A single leucine, set on a loop just past a strand, is the landmark of this site on the sporulation protein YabP from Eubacteriales. The starting design, a helical minibinder of 93 residues, gathered side chains from its first and third helices around it. All structures and binding changes described here are computed predictions, not laboratory observations.

Target sequence: MSEIPKGKNHTLMLDARGKLVLTGAEDVSGFNEETVSVLTSCGRLIIKGERLHIDKLNLESGDVSIDGRINAMQYIGNDNSKSRLSKLFK

Starting binder: SPEDRRLRRKTRRFLKFVIANAKRIRNRYRNSPNRAARRELEDLIDEMEDLLEALEGSDDSDATVRFFATAVEEAHQRLNAIRERLRAAAEAQ

Folding the sequences together gives this model.
Amino acid sequence: MSEIPKGKNHTLMLDARGKLVLTGAEDVSGFNEETVSVLTSCGRLIIKGERLHIDKLNLESGDVSIDGRINAMQYIGNDNSKSRLSKLFK
Amino acid sequence: SPEDRRLRRKTRRFLKFVIANAKRIRNRYRNSPNRAARRELEDLIDEMEDLLEALEGSDDSDATVRFFATAVEEAHQRLNAIRERLRAAAEAQ
Repeated sequence: MSEIPKGKNHTLMLDARGKLVLTGAEDVSGFNEETVSVLTSCGRLIIKGERLHIDKLNLESGDVSIDGRINAMQYIGNDNSKSRLSKLFK
Repeated sequence: SPEDRRLRRKTRRFLKFVIANAKRIRNRYRNSPNRAARRELEDLIDEMEDLLEALEGSDDSDATVRFFATAVEEAHQRLNAIRERLRAAAEAQ
């Protein structure tokens, strides 16, 4: 049973490559109709596609829906990967 | 509360994003024959810039932060509607 503060959990659901629904958004940036960048609790997500735009946003929960044609989604490396790699060689 | 401060930060960041996006849309459709939609976009940008100034000067109370969050979400919905009108006019040409 989940606790009341749910805004930090990050999930994705992609429907027919035409609508992407995500939770846990902390910031939306780096955008044009071909690229949307979303900072999430799990890292920065880069969404590539065509005619992309944000359809709905709930600022309190961090729920975001993005319409368009989705071609790719990639989490990029402002995460802790370098920290973990350095520990492996010690 | 920490939750109110977090919502305020998210609201401010998203408002800045919506303003930047609205200005990009204004430039993309600067030659659109739909003059009404272009005027509404200018008015919306002005309104959102005023909203940002008001947000920066406001307190952190729960009611105040939620008012701004709702106002920004509504401004974004207006931008989406204006964008569709501009896109439709461009495709009709």

That leucine is the target's Leu59. Beside it sits Glu60, and the site extends along two stretches of strand, Glu26 to Asn32 and His53 to Asn58. Every mutation was made in the binder, on the best design so far, called the baseline.

Mutant Leu7Phe with Asn80Ile behaved in the prediction as a severely compromised binder. Leu7 had rested against the target's Leu59 and Glu60, while Asn80 hydrogen-bonded to the backbone of its Ile54 and Asp55. An isoleucine side chain cannot make those bonds, and phenylalanine may have crowded the loop, but the mutant could not be placed reliably and either change could be responsible.

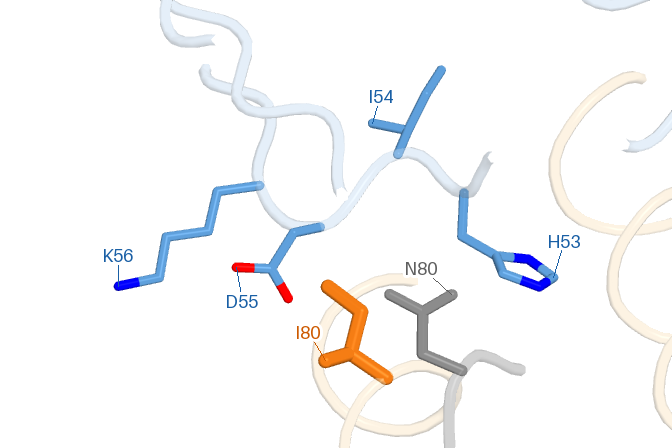
Asn80Ile beside the target's His53, Ile54, Asp55 and Lys56, with the old side chain gray, the new one orange and target residues blue. These views use one predicted model apiece and draw its polar contacts as dashes; a bond that most other predictions lack is treated as absent in the text.

For Arg66Asp, the predicted consequence was much worse binding. Arg66, on the third helix, had formed a salt bridge with the target's Glu60, and without it no dependable binding arrangement emerged. Aspartate is short and negative, so it probably turned an attraction into a repulsion.

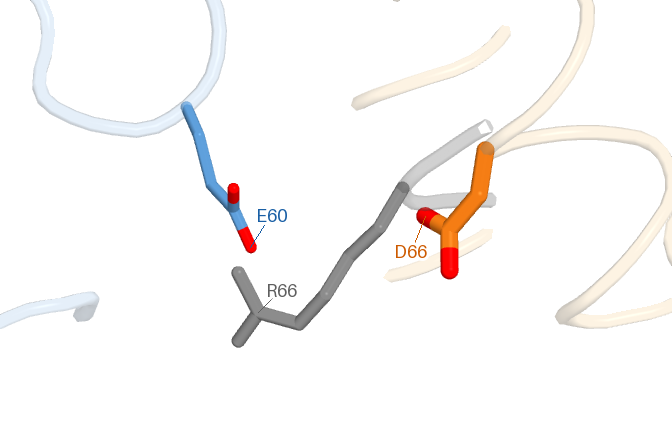
Arg66Asp next to the target's Glu60.

The thing to know about Lys10Gln with Glu73Trp is that the pair greatly weakened the modelled interaction. Both original residues had lain against the target's Leu59 and hydrogen-bonded to its backbone. The mutant's position on the target was uncertain. A shorter side chain at 10 or a bulky ring at 73 could each have disturbed that grip.

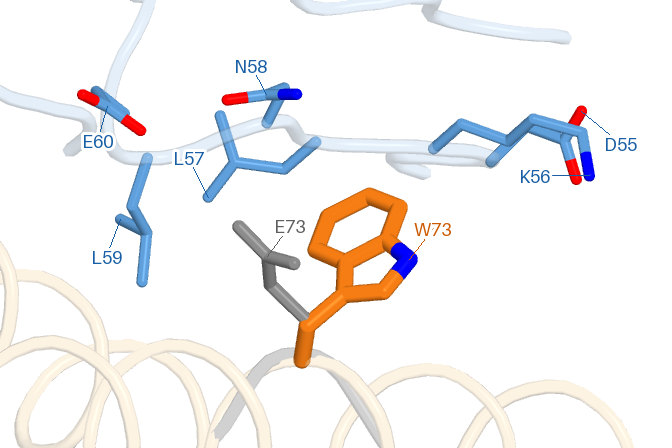
Glu73Trp, overlaid on the baseline's pose, with target residues Asp55 through Glu60.

Binding was computed for Asn34Asp with Ala81Gly, which neither helped nor hurt appreciably. Neither position, one in a loop and one in the third helix, held a lasting contact before or after. Elsewhere, the binder's Gln77 gained a hydrogen bond to the target's Asp55 backbone, and its Ala69 slipped off Leu59. The baseline stayed.

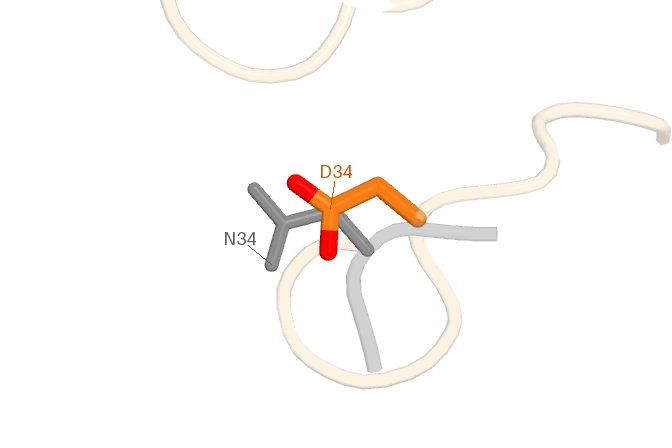
Asn34Asp, with no target residue near enough to draw.

Arg24Val with Glu73Gln came out as a poorer predicted binder. Arg24 had only grazed the target's Phe31, and valine settled against Glu33 instead. Gln73 gave up glutamate's hydrogen bond to the Leu59 backbone and its close fit against the target's Leu57 and Leu59. The binder's Leu7 and Ala69 also left Leu59, and although its His76 picked up the target's Lys56, its Arg28 came near the like-charged Arg51. A loosened hold on the loop is a plausible cause, though the two mutations were not separated.

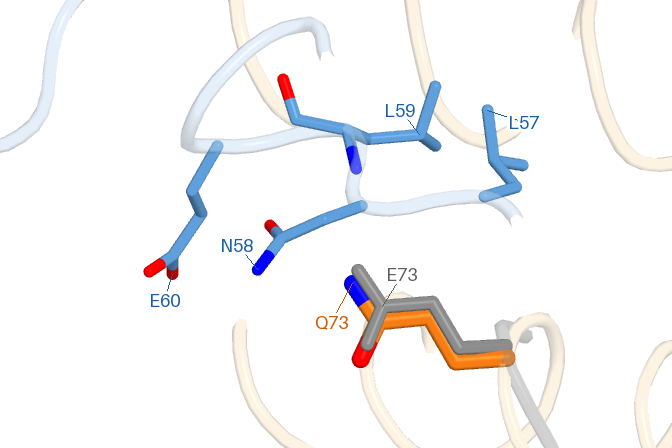
Glu73Gln with the target's Leu57, Asn58, Leu59 and Glu60.

With Arg6Val and Phe17Asp, predicted binding held about level. Position 6 made no consistent contact either way. Phe17, on the first helix, had covered the target's Val28, Ser29, Phe31 and Ile54, whereas aspartate reached only Ser29 and Phe31. The binder's Phe14 picked up Phe31, and its Ala69 lost Leu59. Trading a large ring for a charge at no net cost suggests that the ring contributed little, or that Phe14 compensated. Neither mutation was kept.

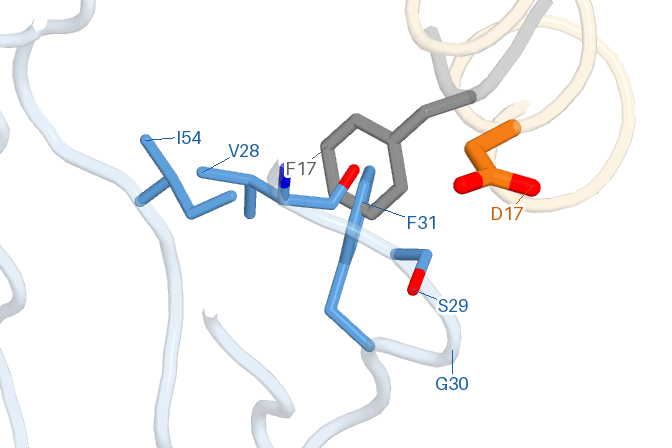
Phe17Asp with the target's Val28, Ser29, Gly30, Phe31 and Ile54.

The main point about Ala69Trp is that it weakened the predicted interaction. The small alanine had sat directly against the target's Leu59, and the tryptophan mutant had no trustworthy placement. More hydrophobic surface is useful only where it fits, and here there was probably too little room.

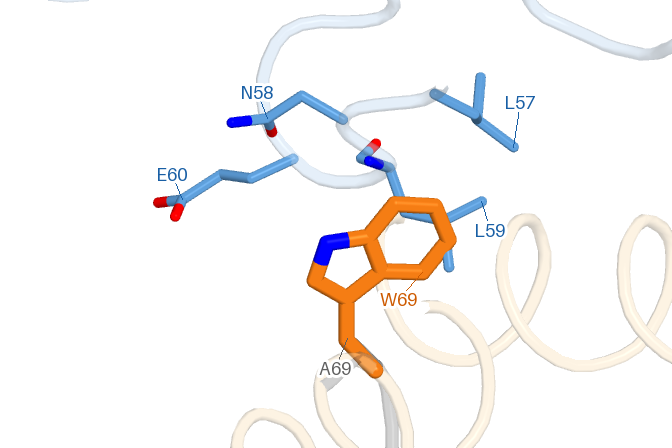
Ala69Trp, overlaid on the baseline's pose, with target residues Leu57 through Glu60.

Binding was evaluated for Asp62Leu with Arg87Tyr, which helped in the prediction, and the pair entered the baseline. Neither third-helix position touched the target steadily, before or after. The binder's Gln77 gained a hydrogen bond to the target's Asp55 backbone, but that bond had also appeared in an earlier, neutral mutant. The contacts do not explain this gain.

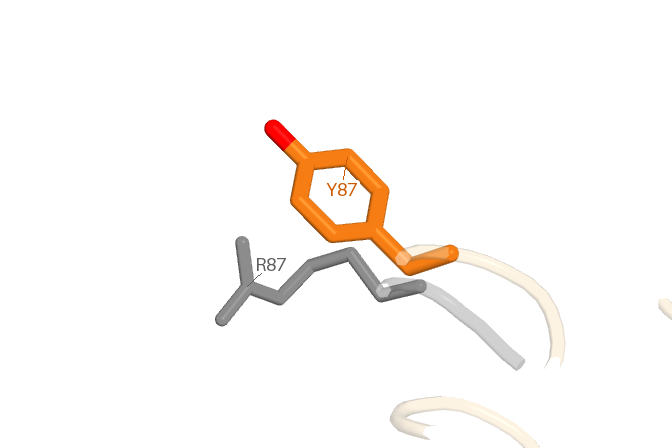
Arg87Tyr, with no target residue within drawing range.

Mutant Phe17Leu behaved as a greatly improved binder in the model and became the baseline. Leucine lay across the target's Val28, Ser29, Gly30 and Phe31, just as phenylalanine had in the preceding baseline. With the same partners, the difference may lie in shape: a smaller, branched side chain could sit more comfortably on this strand than a rigid ring. That would also fit the aspartate result, where shedding the ring came at the price of nonpolar surface.

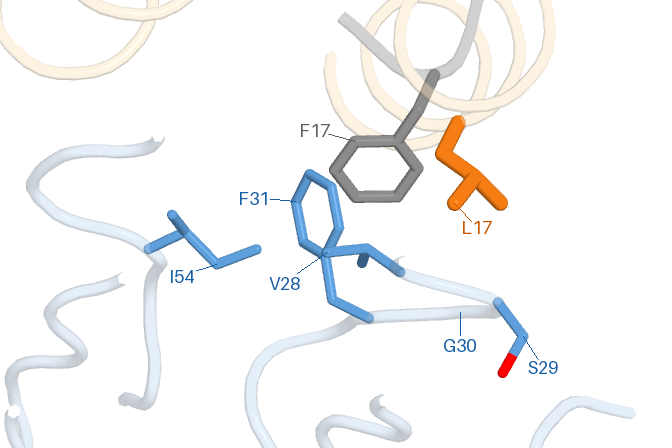
Phe17Leu with the target's Val28, Ser29, Gly30, Phe31 and Ile54.

In the case of Glu74Ala, expected binding was about the same, and the baseline stood. Unlike its neighbour Glu73, this residue had no regular partner on the target, and neither did alanine. The binder's Tyr87, which by now leaned on the target's Arg51, lost that contact at no evident cost.

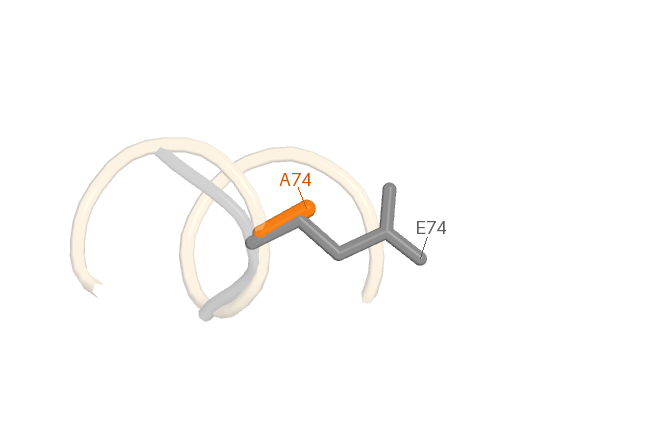
Glu74Ala, with no target residue close enough to show.

What matters about Arg83Leu is that it sharply weakened the computed interaction. Arginine and leucine both lay against the target's His53. Around them, the binder's Tyr87 gained packing and a hydrogen bond with the target's Glu33, and its His76 met Phe31. Farther away, its Lys10 stopped pressing on Leu59, and its Glu73 on Asn58. The binder may have shifted at the expense of the loop, a reminder that new contacts need not repay lost ones.

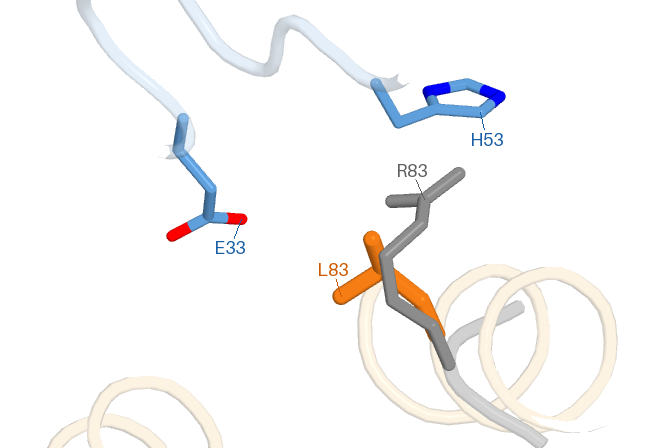
Arg83Leu with the target's Glu33 and His53.

Binding was modelled for Thr11Ile with Glu73Asn, which hurt it badly. Thr11 had fitted against the target's Leu59, but isoleucine merely brushed it. The shorter Asn73 hydrogen-bonded to the target's backbone at Leu57 instead of Leu59. The binder's Lys10 also abandoned Leu59 for the Glu26 backbone, and its Arg13 came off Ser29. Whichever mutation led, the likely problem was a failing hold on Leu59.

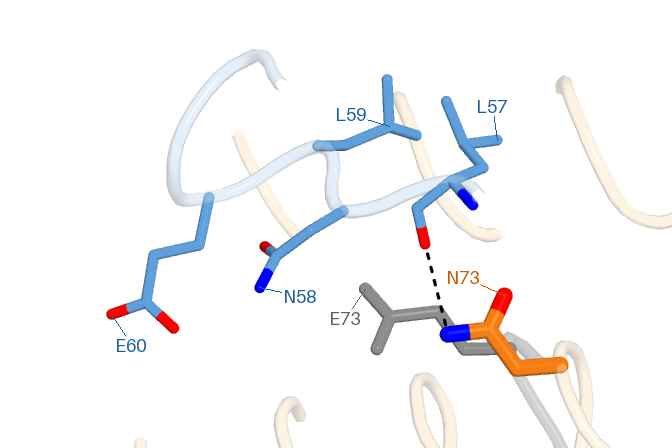
Glu73Asn with the target's Leu57, Asn58, Leu59 and Glu60.

Leu17Phe with Thr70Glu proved a much poorer predicted binder. The restored ring kept the target's Ser29, Gly30 and Phe31 but lost Val28, while position 70 formed no stable contact in either form. Glu70 may have played a part, but the result agrees with leucine's advantage when position 17 was changed alone.

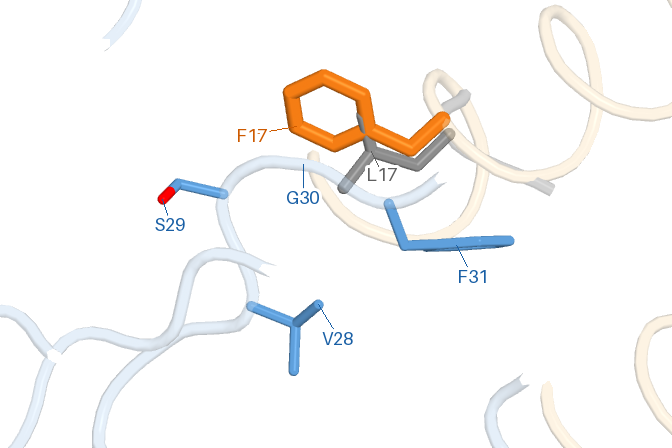
Leu17Phe with the target's Val28, Ser29, Gly30 and Phe31.

For Asn31Arg with Gly57Ala, computed binding held, and neither was adopted. These binder positions, in a loop and the second helix, did not engage the target before or after. The contact between Tyr87 and the target's Arg51 again dropped out without an apparent penalty.

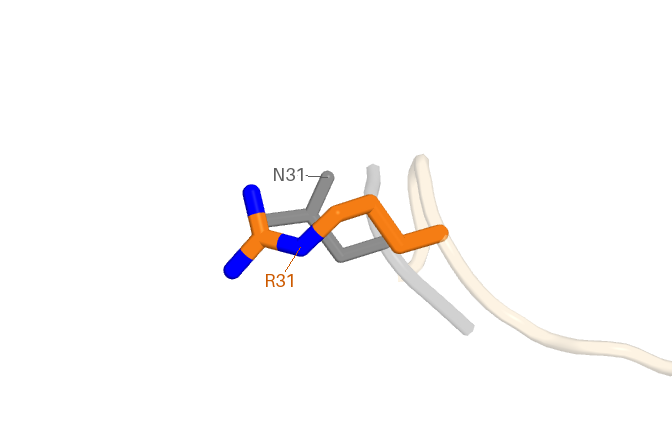
Asn31Arg, with no target residue near enough to draw.

The thing to note about Leu41Ile is that it left the predicted interaction essentially alone. This swap of similar side chains in the second helix made no lasting contact with the target. Tyr87 once more parted from the target's Arg51, and the baseline was retained.

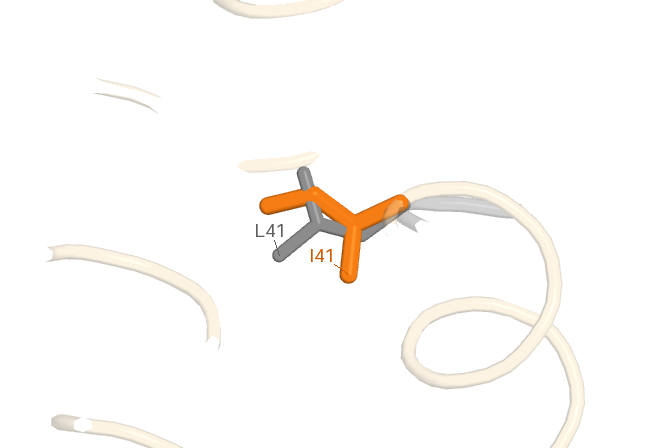
Leu41Ile, with no target residue within drawing range.

Binding was computed for Glu3Ala with Asn31Arg, which made little difference and was not carried forward. Both changes made the binder more positive, but neither position had a steady partner on the target, so the altered charge presumably had little to act on.

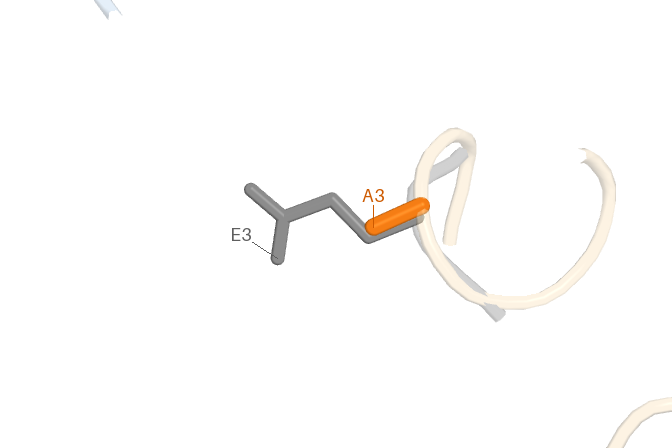
Glu3Ala in the double mutant, with no target residue close enough to show.

Mutant Lys16Leu with Glu53Ala behaved as a predicted equivalent of the baseline and did not replace it. Neither binder position settled against the target, even though 16 is next to Leu17. The binder's Phe14 lost touch with the target's Val28, with no clear consequence.

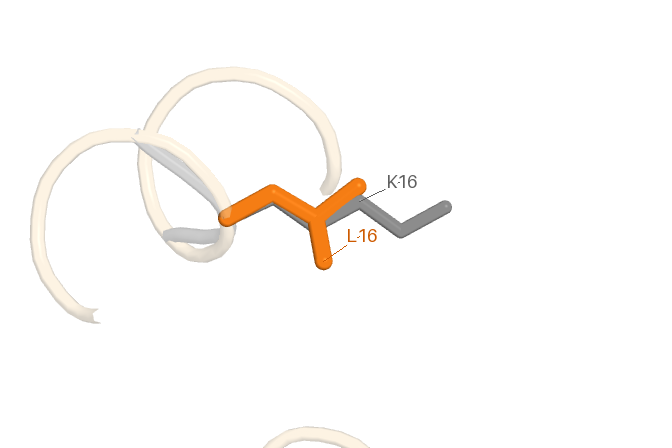
Lys16Leu, with no target residue near enough to draw.

As for Glu3Ala alone, modelled binding stayed about level, and the baseline remained. Neither side chain, near the start of the first helix, made a persistent contact, in keeping with the result for the double mutant.

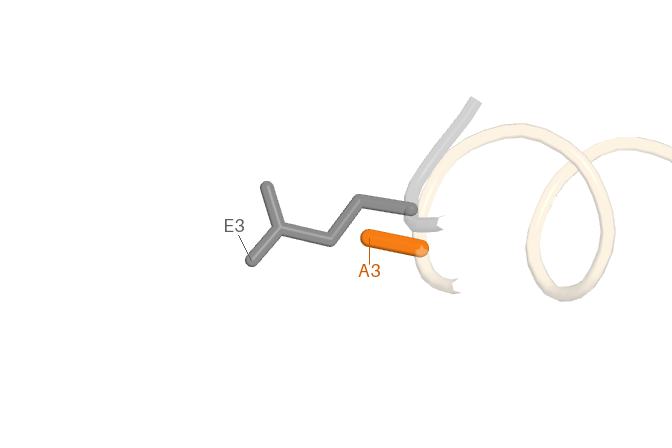
Glu3Ala alone, with no target residue within drawing range.

The point about Glu56Asp is that it left the expected interaction much as it was, and it was not kept. It shortened a second-helix side chain while preserving its charge, and neither version engaged the target.

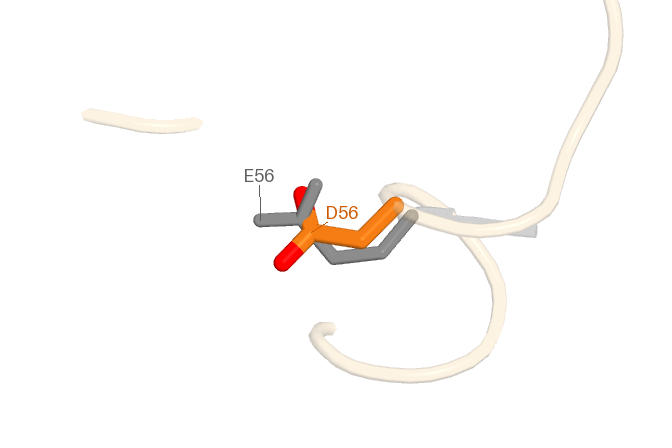
Glu56Asp, with no target residue close enough to show.

The best design overall carried Phe17Leu, Asp62Leu and Arg87Tyr. It had a confidently modelled interface and was predicted to bind far better than the start.

Final binder: SPEDRRLRRKTRRFLKLVIANAKRIRNRYRNSPNRAARRELEDLIDEMEDLLEALEGSDDSLATVRFFATAVEEAHQRLNAIRERLYAAAEAQ

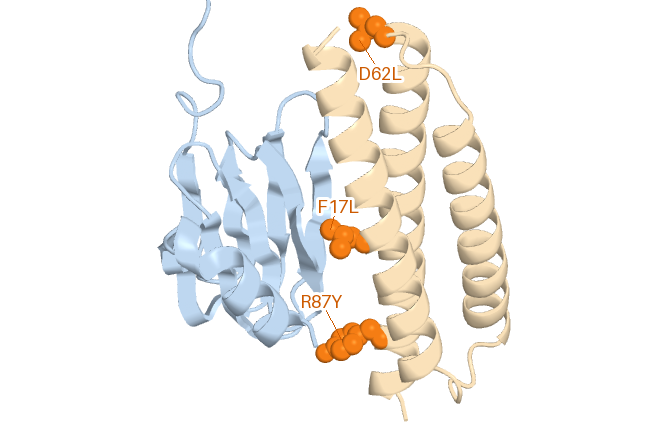
The final complex, with the target pale blue, the binder pale orange, and the Phe17Leu, Asp62Leu and Arg87Tyr side chains as orange spheres.

Against this target, the predictions favor a close-fitting collar around Leu59. The binder's Leu7, Thr11, Phe14, Ala69 and Val72 supplied the packing, while the long, polar Lys10 and Glu73 reached the loop's backbone. Position 69 did better small, and position 66 did better with a positive arginine facing the target's Glu60. Every mutant that replaced Glu73 fared worse, although each carried a second change.

Along the strands, the predictions favor a medium-sized aliphatic side chain at binder position 17, where leucine over the target's Val28 to Phe31 gave the clearest gain. They also favor arginine over leucine at 83, beside the target's His53. The binder's His76, Gln77 and Asn80 hydrogen-bonded to the backbone at Ile54 and Asp55, and its Arg13 and Arg28 paired with the target's Asp27 and Glu33, though none of these was tested alone. The changes to avoid are bulky rings crowded around Leu59, a negative charge opposite Glu60, and the loss of side chains that reach the target's backbone. Mutations without direct contacts mostly left predicted binding alone, with Asp62Leu and Arg87Tyr together the unexplained exception.